Mutating a minibinder against an ERAP1-like C-terminal domain

The target is an ERAP1-like C-terminal domain-containing protein from Actinomycetes.

Target sequence: FAPQIRALLDGTGPAPDGLPLDPDLRWALWTALAATGHADAPDLAAELGRDDTASGRTAHLRALTARPLPEVKGEAWRAALEDPGLSNDQLDAVIGGFRAGERRDLIAPYDDAYFAAIRGVWATRSIEIARRIVLGLFPAADSLDAVDAWLTSNADAPGALRRLVIEQRDHLARDLRVRALGVNDV

Starting binder sequence: MRRPRADRRVVAAMRAFFGLNEERARALVRFLKRLKAGRPGPRSRFRGTPNIDDALLDLALWLLDKYSR

In silico complex, binder last:
Amino acid sequence: FAPQIRALLDGTGPAPDGLPLDPDLRWALWTALAATGHADAPDLAAELGRDDTASGRTAHLRALTARPLPEVKGEAWRAALEDPGLSNDQLDAVIGGFRAGERRDLIAPYDDAYFAAIRGVWATRSIEIARRIVLGLFPAADSLDAVDAWLTSNADAPGALRRLVIEQRDHLARDLRVRALGVNDV
Amino acid sequence: MRRPRADRRVVAAMRAFFGLNEERARALVRFLKRLKAGRPGPRSRFRGTPNIDDALLDLALWLLDKYSR
């Protein structure tokens, strides 16, 4: 995977017929290389130099954030929750990078912080930002224990926030049932 | 059997970027379509595996969306 993709991006590998390497495809490939540990900041900075537009800067942020490093995930978390200067697109990029490859080993430490934060997020951030955080950072945990505890302890939370959390709980419950059935379908 | 034009580009992308033969690329496309249609929100069943598979799954889903318009 990685050597073939780098050859395409460097212009030394055979280009696939009918599949031009337009800027969004190039960034998707760089993000995949970053998320698998096969690209780092110098590579991504070079691609930004080739596509130094608003969309290119947002894609660069996403790819940097996709790198599988604990400090990168920690910075992404702080930025998503605490940087009021992020645009909607930049927040989407940071959330997407945080979740890249769904590295539970790297991001599960933020599960408790999610449930501690979302009431305050709902109360203080714009609806567009708050929805992105509540939906985008919802933990894909191995059980419903934390979300059920939050729903029980926060019966007085705003109804709109509770509905979003209940929707995410229902999605997780379905995913956990599918996981259990798949293991036992033999 | 006749293949839709969108499927040809998606299959070609899977072959080119994942090094799959045509049969395996088509099987991947069918799997991704079922996954996308039947999966609300998190992909927890597939996200319990090592990061390599999940990061490649992210790219594969992105390619499906790009070439299925």
């Amino acid at each position: 995977f990685a050597p073939q993709i780098r050859a395409l991006l460097d212009g030394t590998g055979p280009a696939p017929d009918g599949l031009p390497l337009d800027p969004d495809l190039r960034w998707a490939l760089w993000t995949a290389l970053a998320a698998t540990g096969h690209a780092d900041a110098p590579d991504l900075a070079a691609e930004l130099g080739r596509d130094d537009t608003a969309s290119g800067r947002t894609a660069h942020l996403r790819a940097l954030t996709a790198r599988p490093l604990p400090e990168v995930k920690g910075e992404a978390w702080r930025a998503a929750l605490e940087d009021p200067g992020l645009s909607n697109d930049q927040l989407d990029a940071v959330i997407g990078g945080f979740r890249a490859g769904e590295r539970r080993d790297l991001i599960a430490p933020y599960d408790d912080a999610y449930f501690a934060a979302i009431r305050g997020v709902w109360a203080t951030r714009s609806i567009e930002i708050a929805r992105r955080i509540v939906l985008g950072l919802f933990p894909a945990a191995d059980s419903l224990d934390a979300v059920d505890a939050w729903l029980t302890s926060n019966a007085d939370a705003p109804g709109a926030l509770r509905r979003l959390v209940i929707e995410q709980r229902d999605h997780l419950a379905r995913d956990l049932r599918v996981r259990a059935l798949g293991v036992n379908d033999v | 059997m006749r293949r839709p034009r969108a499927d040809r580009r998606v299959v070609a992308a899977m072959r080119a970027f994942f090094g799959l033969n045509e049969e395996r690329a088509r099987a991947l496309v069918r799997f991704l379509k079922r996954l996308k249609a039947g999966r609300p929100g998190p992909r927890s069943r597939f996200r319990g595996t090592p990061n390599i598979d999940d990061a490649l799954l992210d790219l594969a889903l992105w390619l499906l969306d790009k070439y299925s318009r």

Everything said here about structure and binding comes from computed predictions, and none of it has been measured.

Is the P40->V variant predicted to bind the target more tightly than the starting design does? Yes, more tightly. The binder's P40 sits in a loop and makes no lasting contact, while valine just brushes the target's V178. So faint a touch hardly explains the gain, though removing proline may free the loop to settle better. The variant becomes the current lead.

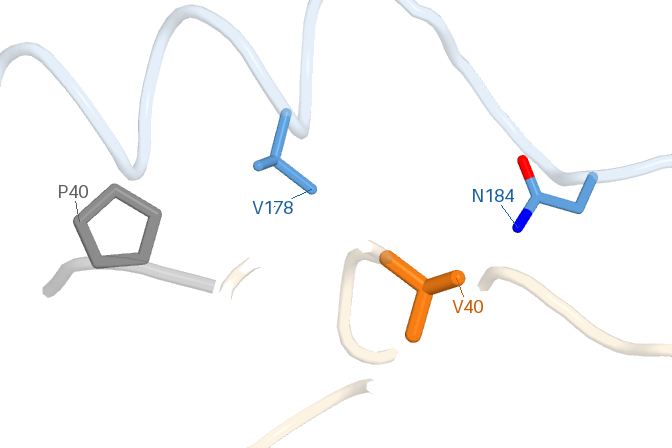
P40->V near target V178 and N184, with the old binder laid onto the new pose, the old side chain gray, the new one orange and target residues blue. Each close-up shows one of several predicted models, with close polar atoms joined by dashes; the text follows the consensus of the predictions, so the two can differ.

Assume A12->G, R43->Y, D53->E and A55->E are introduced into the current lead. Is binding predicted to drop? Yes, sharply. In the binder's first helix, position 12 loses its light touch on target L19. In the loop, Y43 newly engages target E102 and R179, and E53 grazes target T36 as aspartate did. In the third helix, E55 keeps alanine's contact with target A35, reaches T36 and G101, and forms a salt bridge with R103. Meanwhile, binder F18 and D54 lose their contacts. Glycine may weaken the helix, but no one mutation can be blamed, and all are discarded.

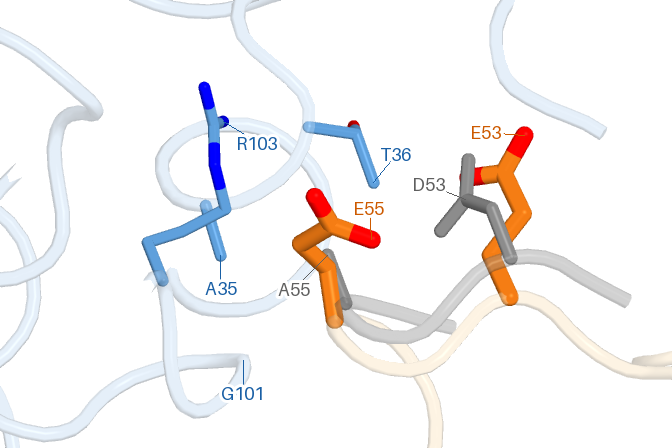
A55->E and D53->E with target A35, T36, G101 and R103.

Would a variant with A37->E, V40->H, A55->T and K66->W be expected to bind less or more avidly than the current lead? Far less avidly. It cannot be placed reliably on the target, so its contacts are unknown. In the lead, loop residues A37 and V40 skim target R174 and V178, A55 rests on target A35, and K66 in the third helix forms salt bridges with target D22 and D24. Tryptophan cannot pair with those acids, which is one plausible cost. The lead stays.

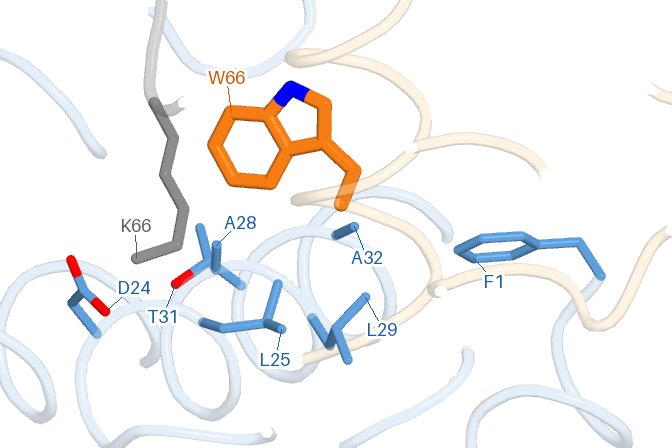
K66->W laid onto the earlier design's pose, with target F1, D24, L25, A28, L29, T31 and A32.

With A16->E, F17->W, R43->H and Y67->F, is the binder predicted to become less sticky toward the target? Yes, much less sticky. F17, in the binder's first helix, nestles among target I5, L8, P16, L25 and L29. The larger tryptophan reaches L19 but leaves L25, and the binder shifts. E16 gives up alanine's backbone hydrogen bond to target Q4 and its close fit against P16. H43 gains hydrogen bonds to target Q168 and D175, and F67 keeps tyrosine's contact with target L19. Extra bulk and charge may suit this nonpolar patch poorly, and the set is dropped.

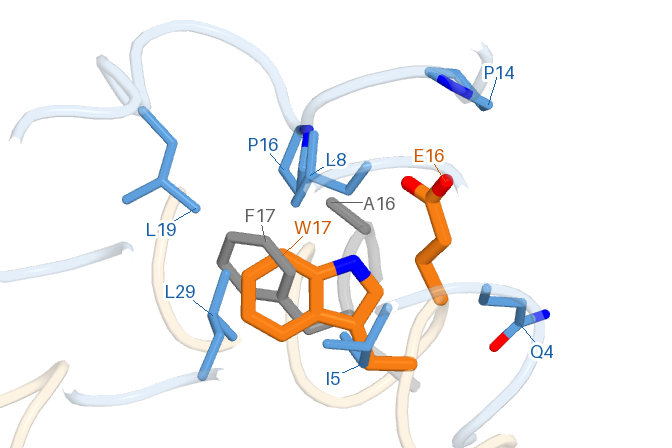
F17->W and A16->E with target Q4, I5, L8, P14, P16, L19 and L29.

Going by the predictions, should the combination R43->E, L56->F, L59->M and K66->R be avoided? Yes, modelled binding drops steeply. Loop residue E43 gains a salt bridge with target R179, but the binder's third helix fits differently. F56 spreads from target F1 and T36 onto A2, I5 and A32. M59 loses target F1 and A28 while picking up I5, and R66 holds target D22 but not D24. Binder F17 loses I5, which suggests that the new side chains crowd it out. The lead is unchanged.

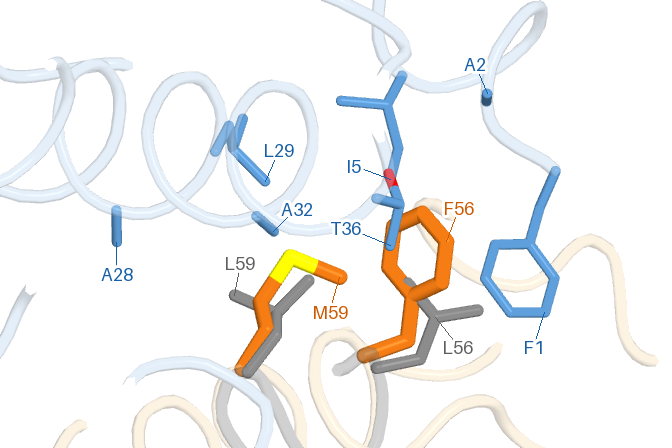
L59->M and L56->F with target F1, A2, I5, A28, L29, A32 and T36.

Is the variant carrying F17->Q, R45->I, D58->E and K66->V predicted to bind more tightly than the current lead? No, far less tightly. No dependable bound arrangement emerges. The mutations put a polar amide into F17's hydrophobic site and remove the charge that K66 offers the target's acids. They also alter the binder's D58, which hydrogen-bonds to the backbone of target G101, and R45, which skims target V183 and N184. The first two look costliest chemically, though neither is isolated. None is kept.

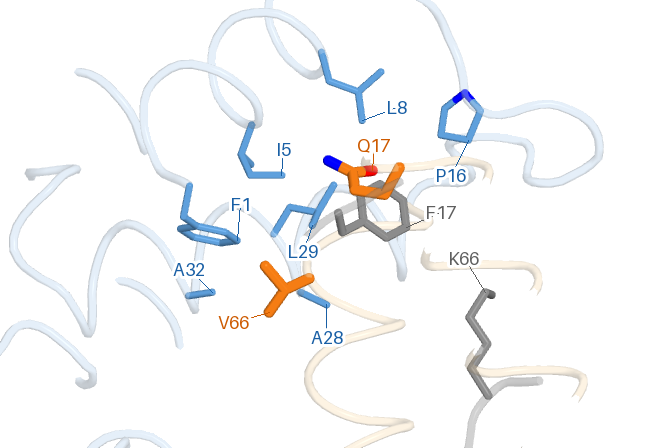
F17->Q and K66->V laid onto the earlier design's pose, with target F1, I5, L8, P16, A28, L29 and A32.

Assume D54->N is introduced. Is binding predicted to drop? No, it is predicted to stay about level. This residue in the binder's third helix leans on target G101 as either acid or amide, although the binder's placement shifts. The charge appears to matter little here, and the lead retains D54.

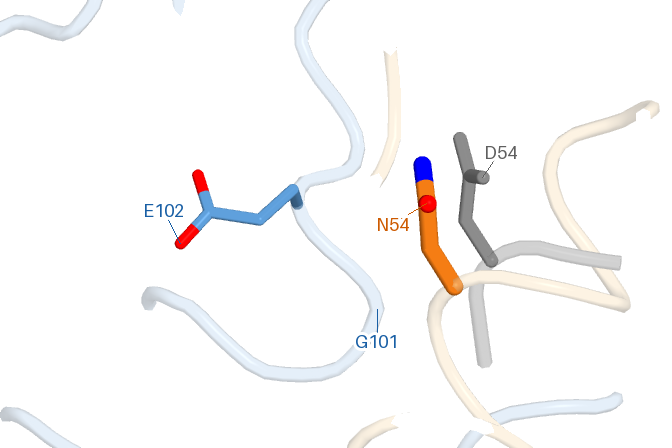
D54->N with target G101 and E102.

Would the G38->F, V40->F, S44->Y and D58->Y variant be expected to bind less or more avidly than the current lead? Much less avidly. Its position on the target is too uncertain to read contacts from. In the lead, the small loop residues G38, V40 and S44 only skim the target, between R174 and V183, and D58 bonds to the backbone of target G101. Aromatic rings may be too bulky for these places, and replacing glycine may restrict the loop. The set is discarded.

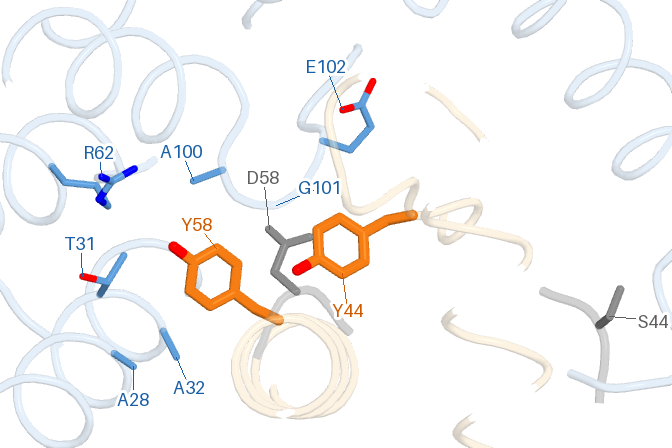
D58->Y and S44->Y with target A28, T31, A32, R62, A100, G101 and E102.

With A12->L, F18->L, G41->D and W62->F, is the binder predicted to become less sticky? No, it becomes stickier in the model. In the binder's first helix, L12 presses against target L19, which alanine only grazed, while L18 gives up phenylalanine's contact with target F1. Loop position 41 trades a faint touch on target V178 for one on L135. In the third helix, F62 covers target D24, L25 and A28 as tryptophan did.

The binder also shifts. Its A13 and F17 join in around target L19, and its R34 backbone hydrogen-bonds to target R174, while its D54, A55 and D58 let go of target G101 and A35. Better burial of L19 is a plausible source of the gain, but the credit belongs to the set. All four mutations are carried forward in the new current lead.

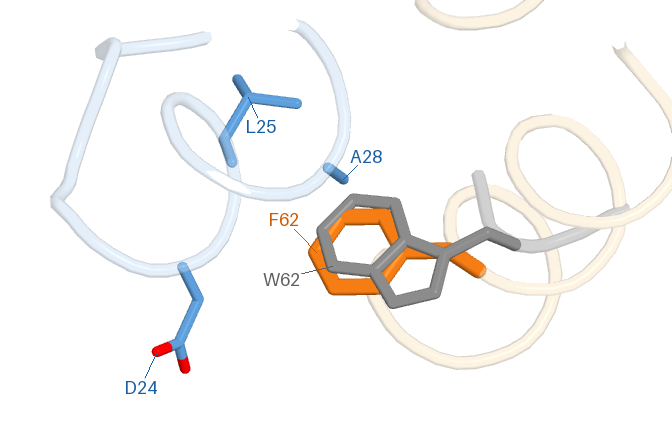
W62->F with target D24, L25 and A28.

Do the predictions argue for avoiding S44->N? Yes, computed binding drops. Serine at this binder loop position has no lasting contact, whereas asparagine lies against target V178 and R179. However, the binder moves, losing the R34 bond to target R174 and the salt bridge from its R39 to target D175. Its D41 also comes close to the like-charged D175. These costs seem to outweigh the new contacts, so S44 stays.

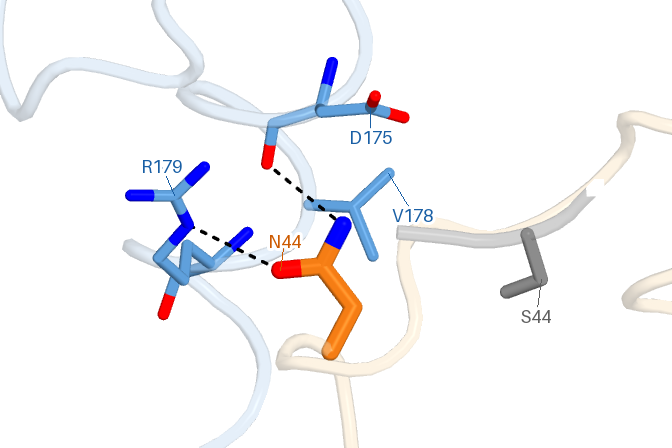
S44->N with target D175, V178 and R179, the old binder laid onto the new pose.

Is the R9->Q variant predicted to bind more tightly than the current lead? No, less tightly. In the binder's first helix, arginine only grazes target G18 and L19, while glutamine hydrogen-bonds to the G18 backbone and rests on L19. Farther away, binder R34 loses its bond to target R174 and binder R47 leaves target E102. The local contacts do not explain the decline, though the distant losses might. R9 is retained.

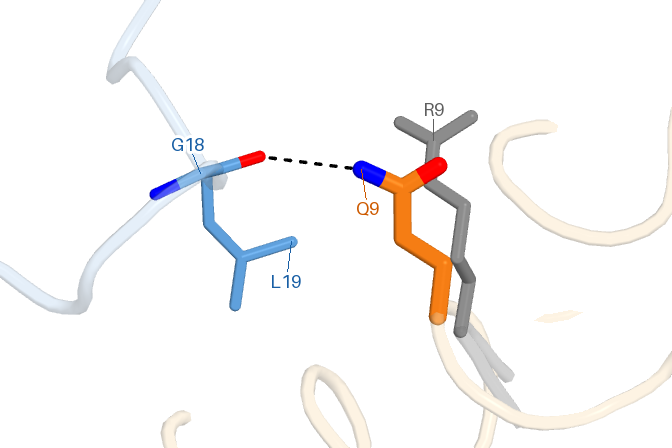
R9->Q with target G18 and L19.

Assume A37->F is introduced. Is binding predicted to drop? No, it is predicted to stay roughly level. The backbone of this binder loop residue hydrogen-bonds to target R174 in the lead. With phenylalanine, that bond gives way to a glancing contact with target D175. The bond seems dispensable and the ring finds little to cover, so the lead keeps A37.

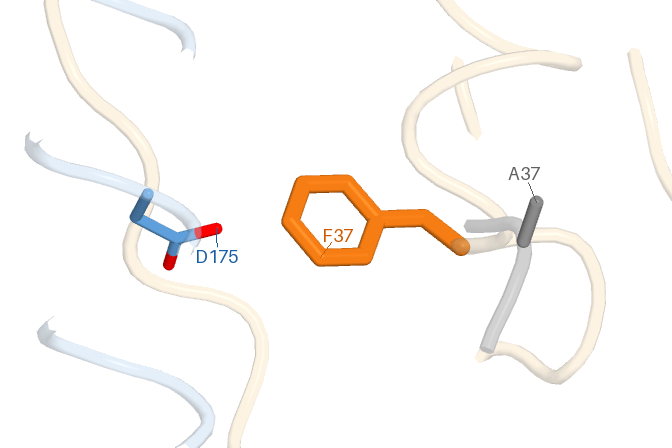
A37->F with target D175, the old binder laid onto the new pose.

Would a variant with R9->K, F17->L, R47->E and L63->Y be expected to bind less or more avidly than the current lead? Far less avidly. Binder F17 spans target I5, L8, P16, L19, L21, L25 and L29, but leucine retains only L8. Loop residue R47 has a salt bridge with target D142 and a hydrogen bond to the A140 backbone, whereas glutamate makes no lasting contact. K9 just brushes target D17. The binder shifts, and Y63 in its third helix settles on target P16, L19 and L25, apparently without making up for the losses. The lead stands.

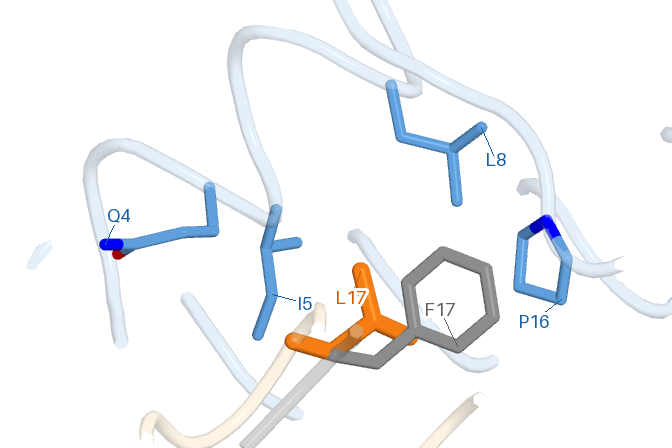
F17->L with target Q4, I5, L8 and P16, the old binder laid onto the new pose.

With F17->R, R34->Q, A37->K and Y67->L, is the binder predicted to become less sticky? Yes, far less sticky. The model finds no trustworthy placement. In the lead, R34 of the binder's second helix lies on target V186, the R34 and A37 backbones bond to target R174, and Y67 rests on target L19. Putting a charge into F17's hydrophobic site is a likely problem, and K37 could be repelled by R174, but these effects cannot be separated. None is kept.

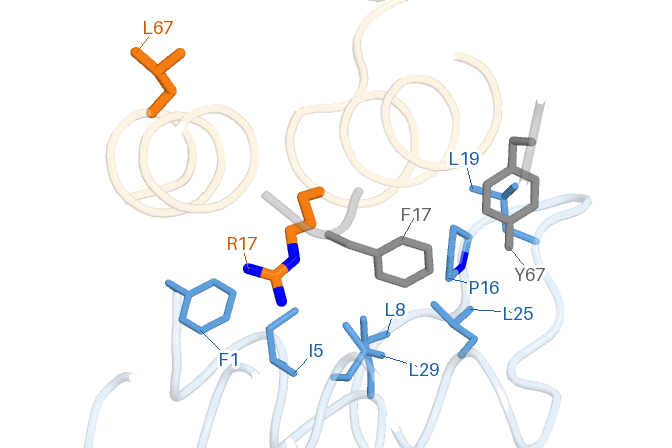
F17->R and Y67->L laid onto the earlier design's pose, with target F1, I5, L8, P16, L19, L25 and L29.

On the computed evidence, should R47->P be avoided? Yes, predicted binding drops. Despite the nearby positive charges of target R104 and R179, this binder arginine lies along them and E102 while bonding to D142 and the A140 backbone. Proline merely skims R179. The binder shifts, and its R34 and R39 lose their bonds to target R174 and D175. Both arginine's reach and the loop's shape probably matter, so R47 stays.

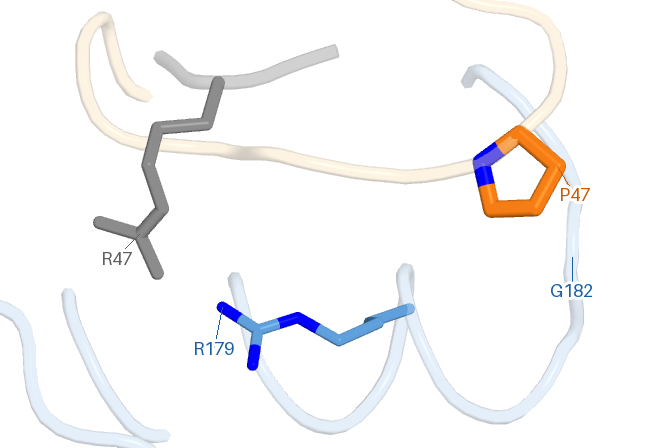
R47->P with target R179 and G182, the old binder laid onto the new pose.

The best design overall combines P40->V with A12->L, F18->L, G41->D and W62->F. It is predicted to bind far better than the start, and its interface is modelled with confidence.

Final binder sequence: MRRPRADRRVVLAMRAFLGLNEERARALVRFLKRLKAGRVDPRSRFRGTPNIDDALLDLALFLLDKYSR

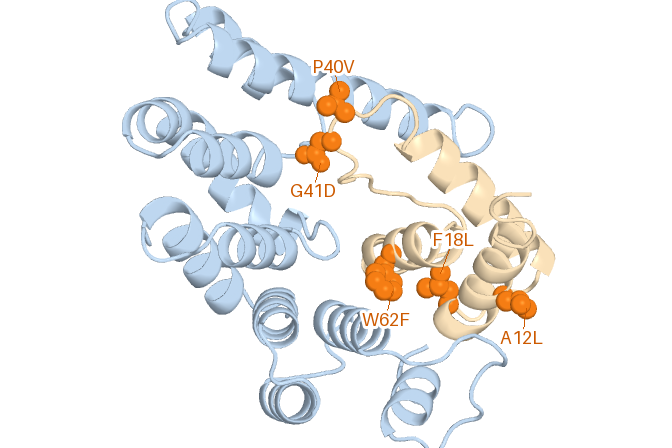
The whole final complex, with the target pale blue, the binder pale orange and the side chains that differ from the start as orange spheres.

The predictions favor a binder that covers the target's hydrophobic patch with well-fitted nonpolar side chains. Binder F17 is central, with L12, A13 and Y67 around target L19 and A16 against P16. Binder L56, L59 and F62 cover target F1 and the helix from D24 to A32, and K66 supplies a positive charge for target D22. Every variant replacing F17 or K66 fares far worse, though always alongside other mutations.

On the target's other patch, the predictions favor long basic side chains in the binder loop: R39 for target D175, R45 for Q168 and the L135 backbone, and R47 for D142 and the A140 backbone. Binder F31, F46 and P50 add nonpolar contact around target V178 and V183, and valine is preferred to proline at position 40. Asparagine at 54 and phenylalanine at 37 are tolerated.

The predictions disfavor R9->Q, S44->N and R47->P individually, and each coincides with loss of the bond from the binder's R34 backbone to target R174. They also caution against loading the loop with aromatic rings, and against trusting a new local contact when established ones elsewhere are lost.